How can a small helical protein grip a surface made largely of loops? This site, on a DUF2284 domain-containing protein from a Thermoplasmatales archaeon, mixes prolines and aromatic rings with charged side chains and backbone groups. A partner must cover the nonpolar patches without stranding the polar groups among them.

The target sequence: MDDQESGFLIKEINVKDLVFDIRTRIQCVYCERYGKKLTCPPHIPDLHYFFEFFKKYSRAVLILKRYDALTEETRVSSTRELTQKVIDIENEYKRQGFYYAAGFIGGSCKECKICPNSGCVHPDRARIPLEATGVDVIKTCENLGVTLPRPAVGKPFYRVGLVVID

The starting binder, a 68-residue minibinder: GKKTLEEAEKEIKEILEEAKKNNLMSSENQFLLRFGIRAVVGLFNGKNPEEEEKLKEIIEKLVEEYIK

Structures and binding scores alike come from computation, and nothing is measured at the bench. The binder meets the target mainly through helix 2, with support from helix 3. Each mutant is built on, and compared with, the best design so far, which we call the reference. Mutations are always in the binder.

We begin with I37V in helix 2, which is far inferior by the score. Isoleucine lies against the target's P123 and D124, and with valine the binder has no reliable placement. Valine is just one carbon smaller, so the contacts hardly explain so large a drop.

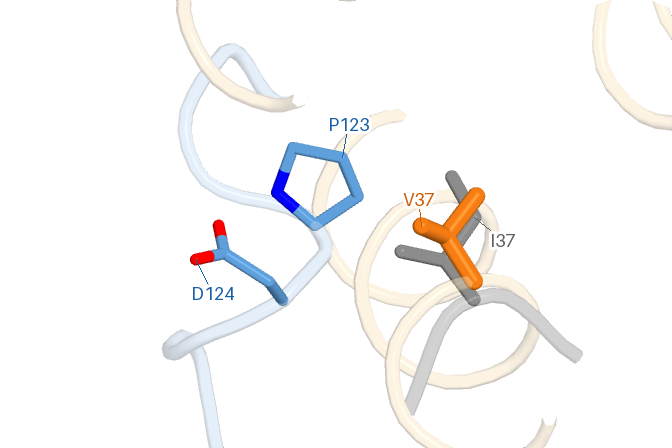
I37V overlaid on the earlier pose near target P123 and D124, with the old side chain gray, the new one orange and target residues blue. Here and below, any dashes link polar atoms that lie close in one sampled model; some don't hold up in repeat predictions, and the text doesn't count them.

Pairing F31L in helix 2 with K68H at the C-terminus gives a much inferior score. F31 rests on the target's P45, Y49 and I128, and K68 on its V121; the mutant's position is uncertain. Leucine may fill less of that nonpolar patch than a ring does, but either mutation could be responsible.

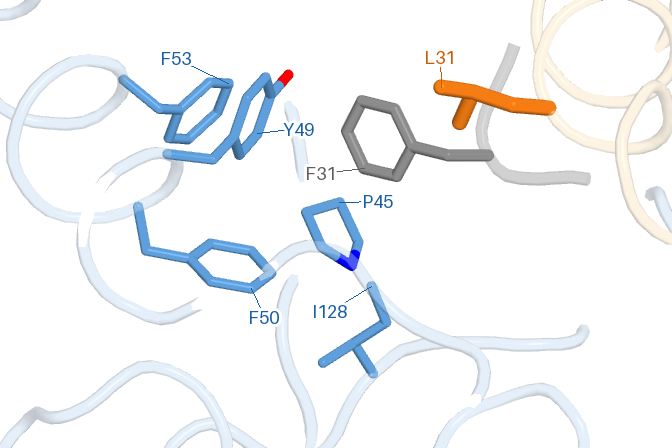
F31L with target P45, Y49, F50, F53 and I128.

R38V, in helix 2, is also inferior by a wide margin. Arginine forms a salt bridge with the target's E90 and touches its D124 and R127, despite sharing the latter's charge. No convincing complex emerges with valine, which plausibly is too short and nonpolar for these surroundings.

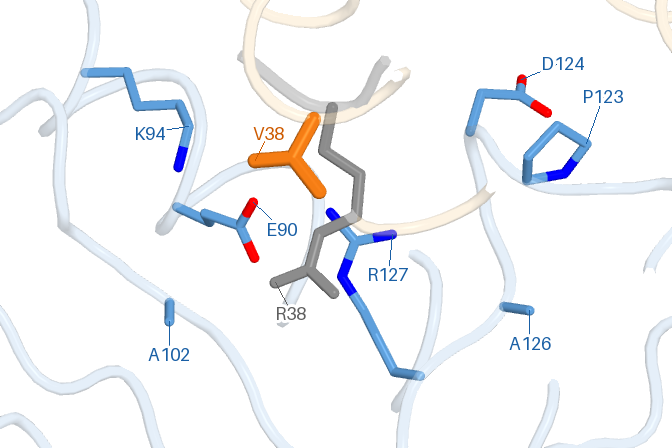
R38V overlaid on the earlier pose, with target E90, D124 and R127.

With G42N, further along helix 2, the score is far inferior. Glycine only grazes the target's N91, K94 and R95, and the asparagine mutant cannot be placed with confidence. Perhaps the helix passes too close here to leave room for this side chain.

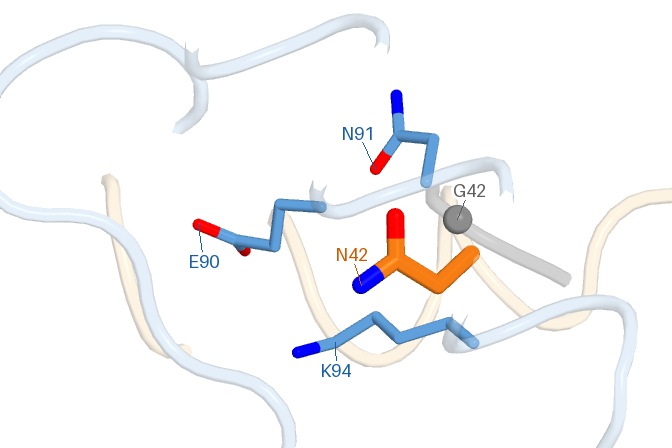
G42N overlaid on the earlier pose, with target E90, N91 and K94.

The helix 2 mutant F35S/I37R is greatly inferior to the reference. F35 leans on the target's Y100, and I37 on its P123 and D124; afterward no dependable arrangement remains. Losing a ring and putting a charge beside proline could each cost nonpolar contact.

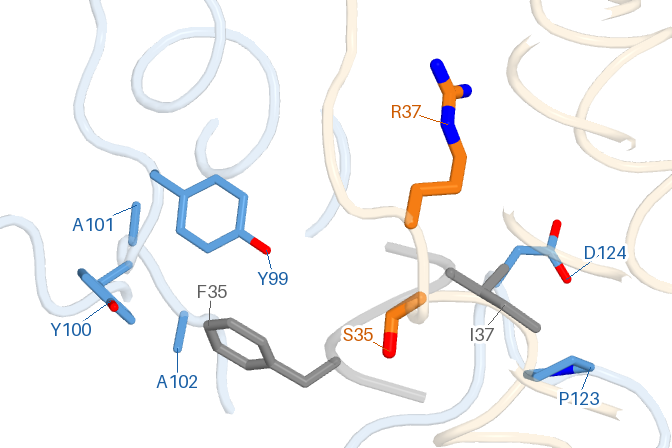
F35S and I37R overlaid on the earlier pose, with target Y100, P123 and D124.

R38Q with A39I, its neighbor in helix 2, is superior by the score and becomes the reference. Residue 38 gives up the salt bridge to the target's E90 but stays against its D124 and R127. It now hydrogen bonds to the backbone of target P123 and A126, and through its own backbone to target K94. A neutral amide can satisfy backbone groups without bringing positive charge near R127. Meanwhile residue 39 trades target Y99 for Y100, and the binder's I67 leaves target S118. This pair alone cannot tell us which mutation helps.

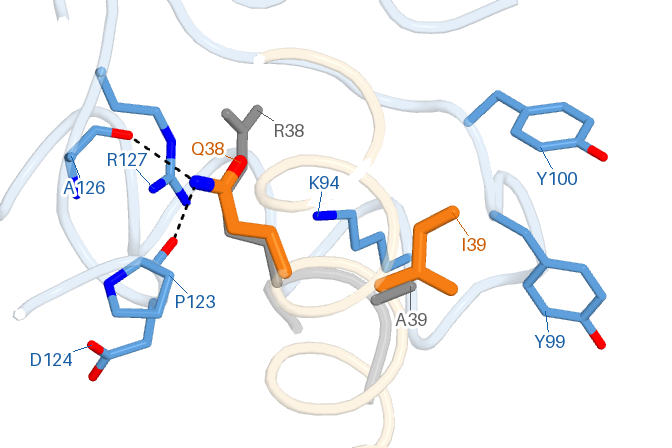
R38Q and A39I with target K94, Y99, Y100, P123, A126 and R127.

Combining F31L and R34H in helix 2 with E60D in helix 3 proves far inferior. F31 touches the target's P45, Y49, F53 and I128, whereas leucine reaches only its I44. Histidine retains arginine's contacts with target C120 and P123. Residue 60, previously just brushing target V121 and H122, now puts negative charge near the target's D124. Lost packing and repulsion may both contribute.

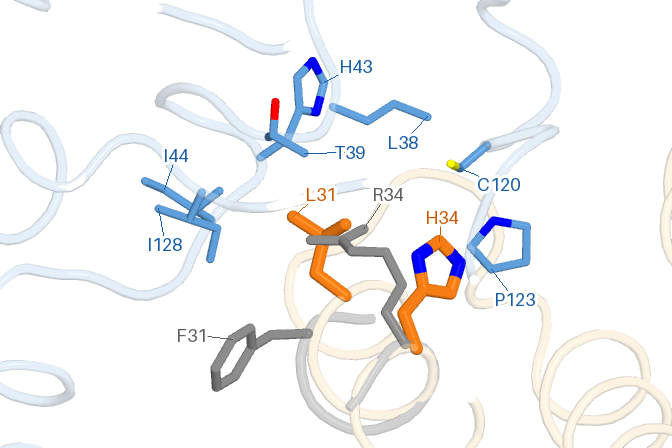
F31L and R34H with target I44, C120, P123 and I128.

M25T, in the loop before helix 2, earns a superior score and is carried forward. Neither side chain holds a lasting contact with the target. The binder's E60 newly settles against target H122, but the contacts offer no clear cause for the gain.

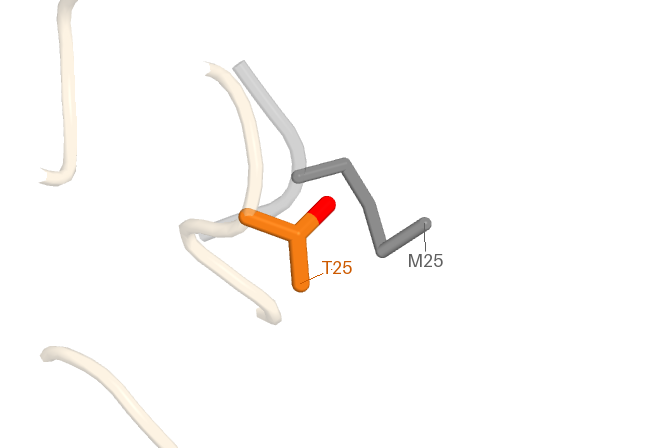
M25T, with no target residue close enough to be drawn.

The score for R34I/I37M is much inferior. In the reference, R34 lies along the target's C120 and P123, and I37 also touches P123. The mutant has no trustworthy pose. Both replacements are hydrophobic, so that property alone does not seem to be enough here.

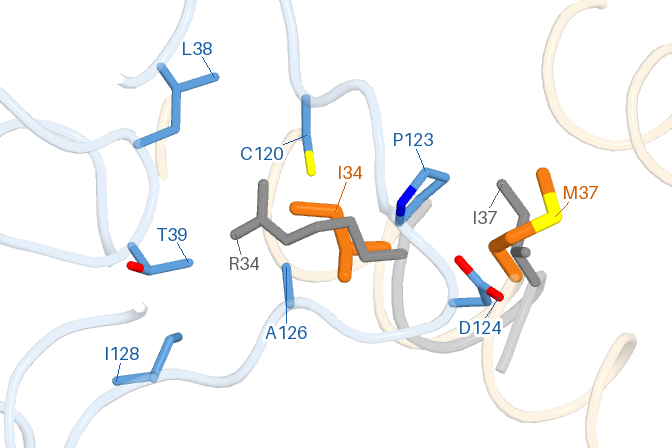
R34I and I37M with target C120, P123 and D124.

F35V leaves the design far inferior by the score. Phenylalanine covers the target's Y100 and A102, while valine makes no persistent contact. The binder's I39 also loses Y100, and its S27 loses target P45. The ring probably provides reach and helps seat the rest of the helix.

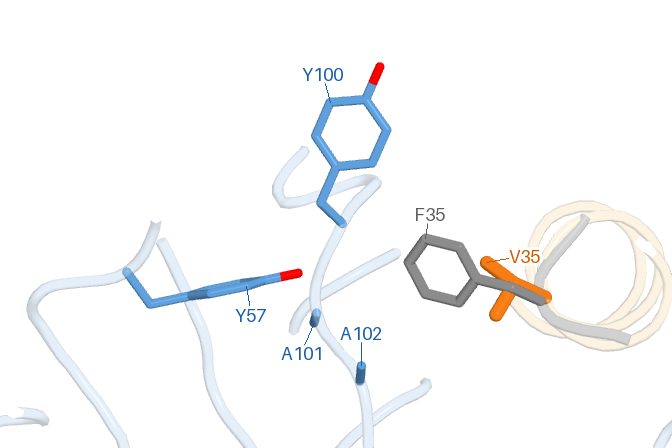
F35V with target Y57, Y100, A101 and A102.

On its own, R34I is again greatly inferior. Arginine's contacts with target C120 and P123 give way to an uncertain placement, so this mutation is damaging even without I37M. A long, flexible side chain may follow this loop better than a short, branched one.

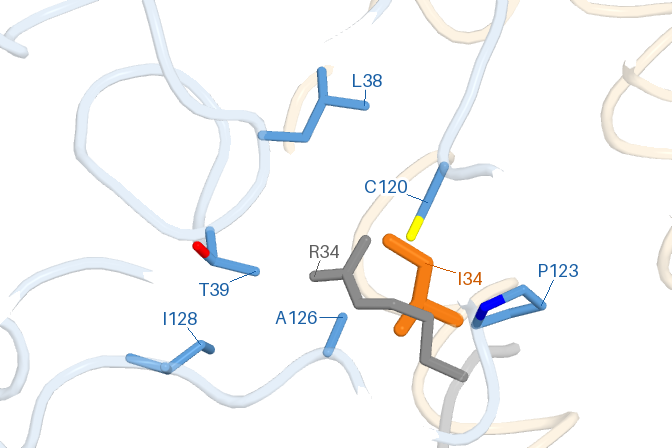
R34I with target C120, P123, A126 and I128.

Next come E17K in helix 1, I37V in helix 2 and L55F in helix 3, which together are superior by the score; all three enter the reference. Residues 17 and 55 have no steady hold on the target before or after. Valine 37 touches target P123 and D124, where isoleucine had come to touch only P123. The binder's V41 gains D124 and its I67 gains P123, while its I59 leaves both, and its K56 is no longer near the like charge of target R125.

No single mutation can take the credit. Recall that I37V alone was far inferior in the starting design: its effect apparently depends on the rest of the binder.

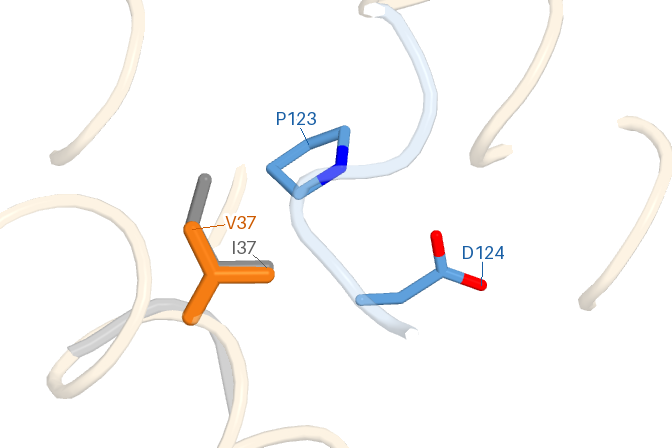
I37V with target P123 and D124.

E28R, early in helix 2, is inferior by a large margin. Glutamate rests on the target's P45 and Y49, and with arginine the complex is poorly defined. Extra length or reversed charge could matter, but no salt bridge to the target is lost, and the cause is unclear.

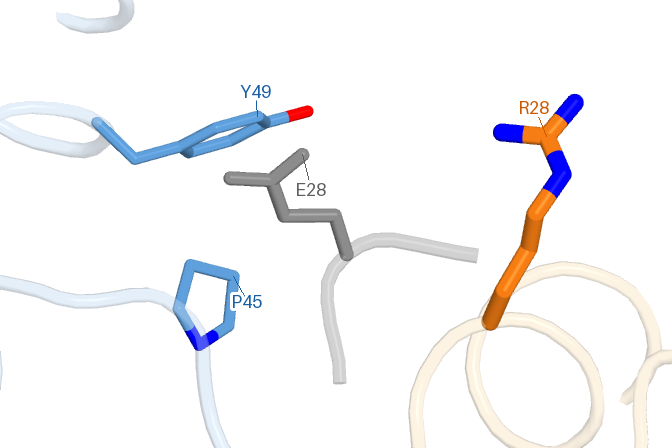
E28R overlaid on the earlier pose, with target P45 and Y49.

For S27V with F31Y, both in helix 2, the score is far inferior. Valine keeps serine's contacts with target H43, I44 and P45 but lacks its hydrogen bond to the I44 backbone. Tyrosine keeps target P45, Y49 and I128 and adds a hydrogen bond to Y49, yet loses F50 and F53. The binder's E28 also comes away from the target. One hydroxyl may be missed and the other unwelcome, though we cannot separate the two effects.

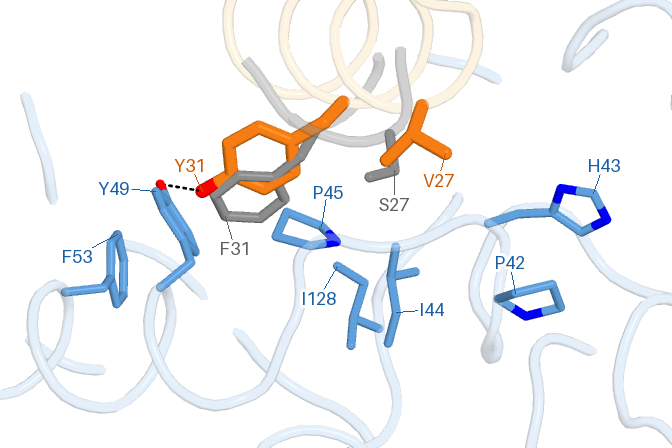
S27V and F31Y with target I44, P45, Y49, F53 and I128.

A mutant carrying F35Y and Q38E in helix 2 and I67H in helix 3 is much inferior. In the reference, F35 meets target Y100 and A102, Q38 bonds to the target's loop backbone, and I67 touches target G119 and P123. None of this can be confirmed in the mutant's doubtful pose. Glutamate is one suspect, since it cannot donate hydrogen bonds as glutamine does and would bring negative charge near target D124.

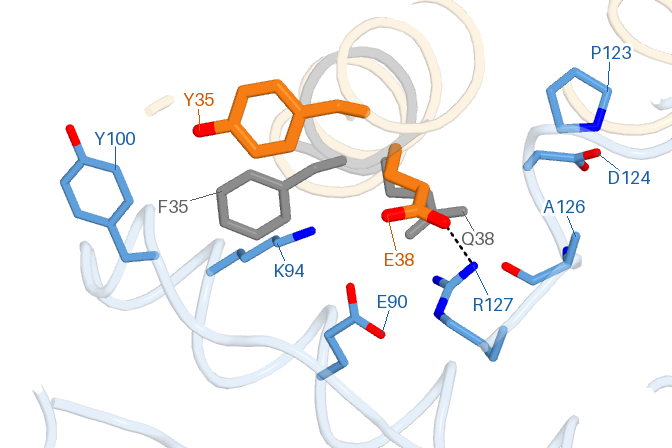
F35Y and Q38E with target Y100, P123, D124 and A126.

R34I together with Q38L is far inferior as well, and yields no credible complex. Leucine cannot reproduce glutamine's hydrogen bonds to target P123 and A126. However, R34I, which replaces the side chain lying on target C120 and P123, was already costly alone, so we learn little about leucine.

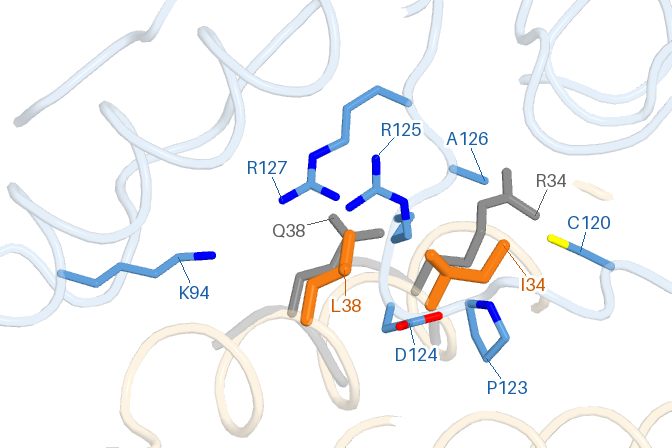
R34I and Q38L overlaid on the earlier pose, with target C120, P123, A126 and R127.

Restoring arginine with Q38R gives a greatly inferior score. Glutamine's network around target P123 and A126 is replaced by no reliable pose at all. This single mutation shows that the current design favors glutamine, perhaps because backbone hydrogen bonds suit it better than a salt bridge that brings charge close to target R127.

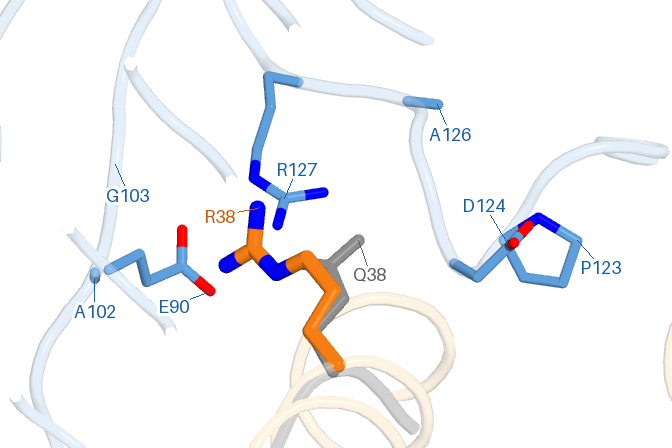
Q38R with target E90, P123, D124, A126 and R127.

By the score, V37F is far inferior. Valine fits against target P123 and D124, while phenylalanine leaves the binder's placement unresolved. The ring may simply be too bulky to sit against this loop.

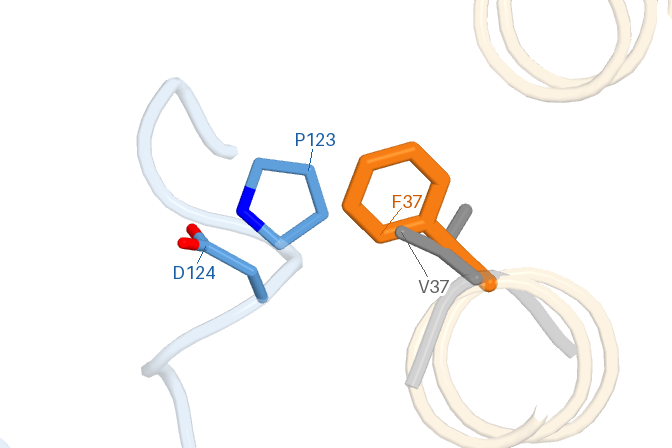
V37F with target P123 and D124.

I39K turns out much inferior to the reference. Isoleucine touches the target's Y100; lysine meets its Y99 instead, and the binder's F31 loses target F50. Alanine also touched Y99, which suggests that a larger hydrophobic side chain is better placed to engage Y100.

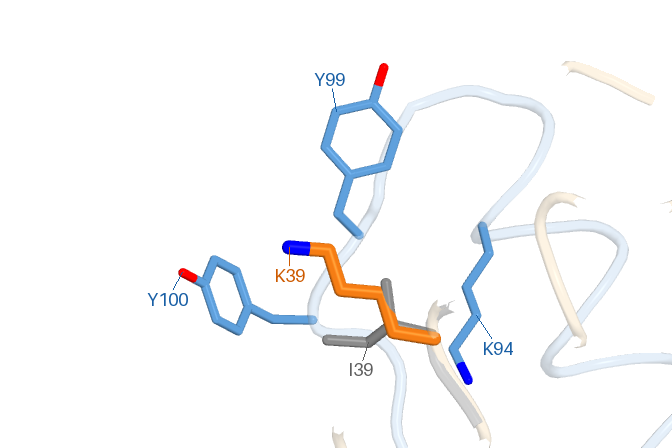
I39K with target K94, Y99 and Y100.

The best design overall carries E17K, M25T, I37V, R38Q, A39I and L55F. It is far superior to the start by the score, and its interface is predicted with confidence.

Its sequence: GKKTLEEAEKEIKEILKEAKKNNLTSSENQFLLRFGVQIVVGLFNGKNPEEEEKFKEIIEKLVEEYIK

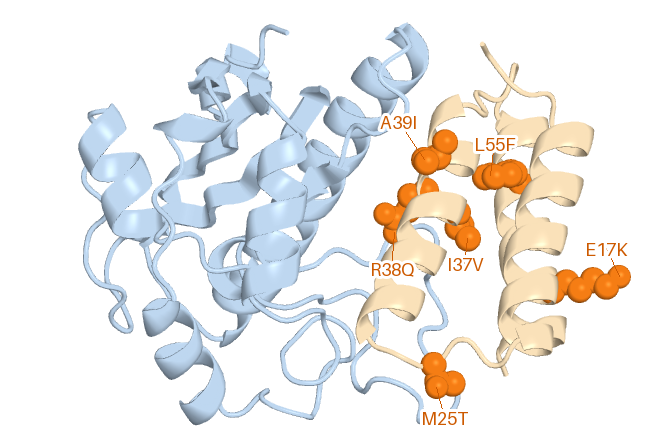
The whole final complex, with the target pale blue, the binder pale orange and side chains that differ from the start as orange spheres.

What does this target want? The predictions favor a helix with phenylalanine at binder position 31, against target P45, Y49, F50, F53 and I128, and another at 35, joined by isoleucine 39 on target Y100. Along the target's loop around P123, they favor long, flexible arginine at 34, a compact branched side chain at 37 chosen in context, and neutral glutamine at 38 to bond with the backbone. Binder S27, E28 and G42 are best kept, while V63 and I67 add nonpolar support from helix 3.

The predictions argue against shrinking either phenylalanine, adding bulk at 37 or 42, placing isoleucine at 34, or putting positive charge at 28, 38 or 39 in this design.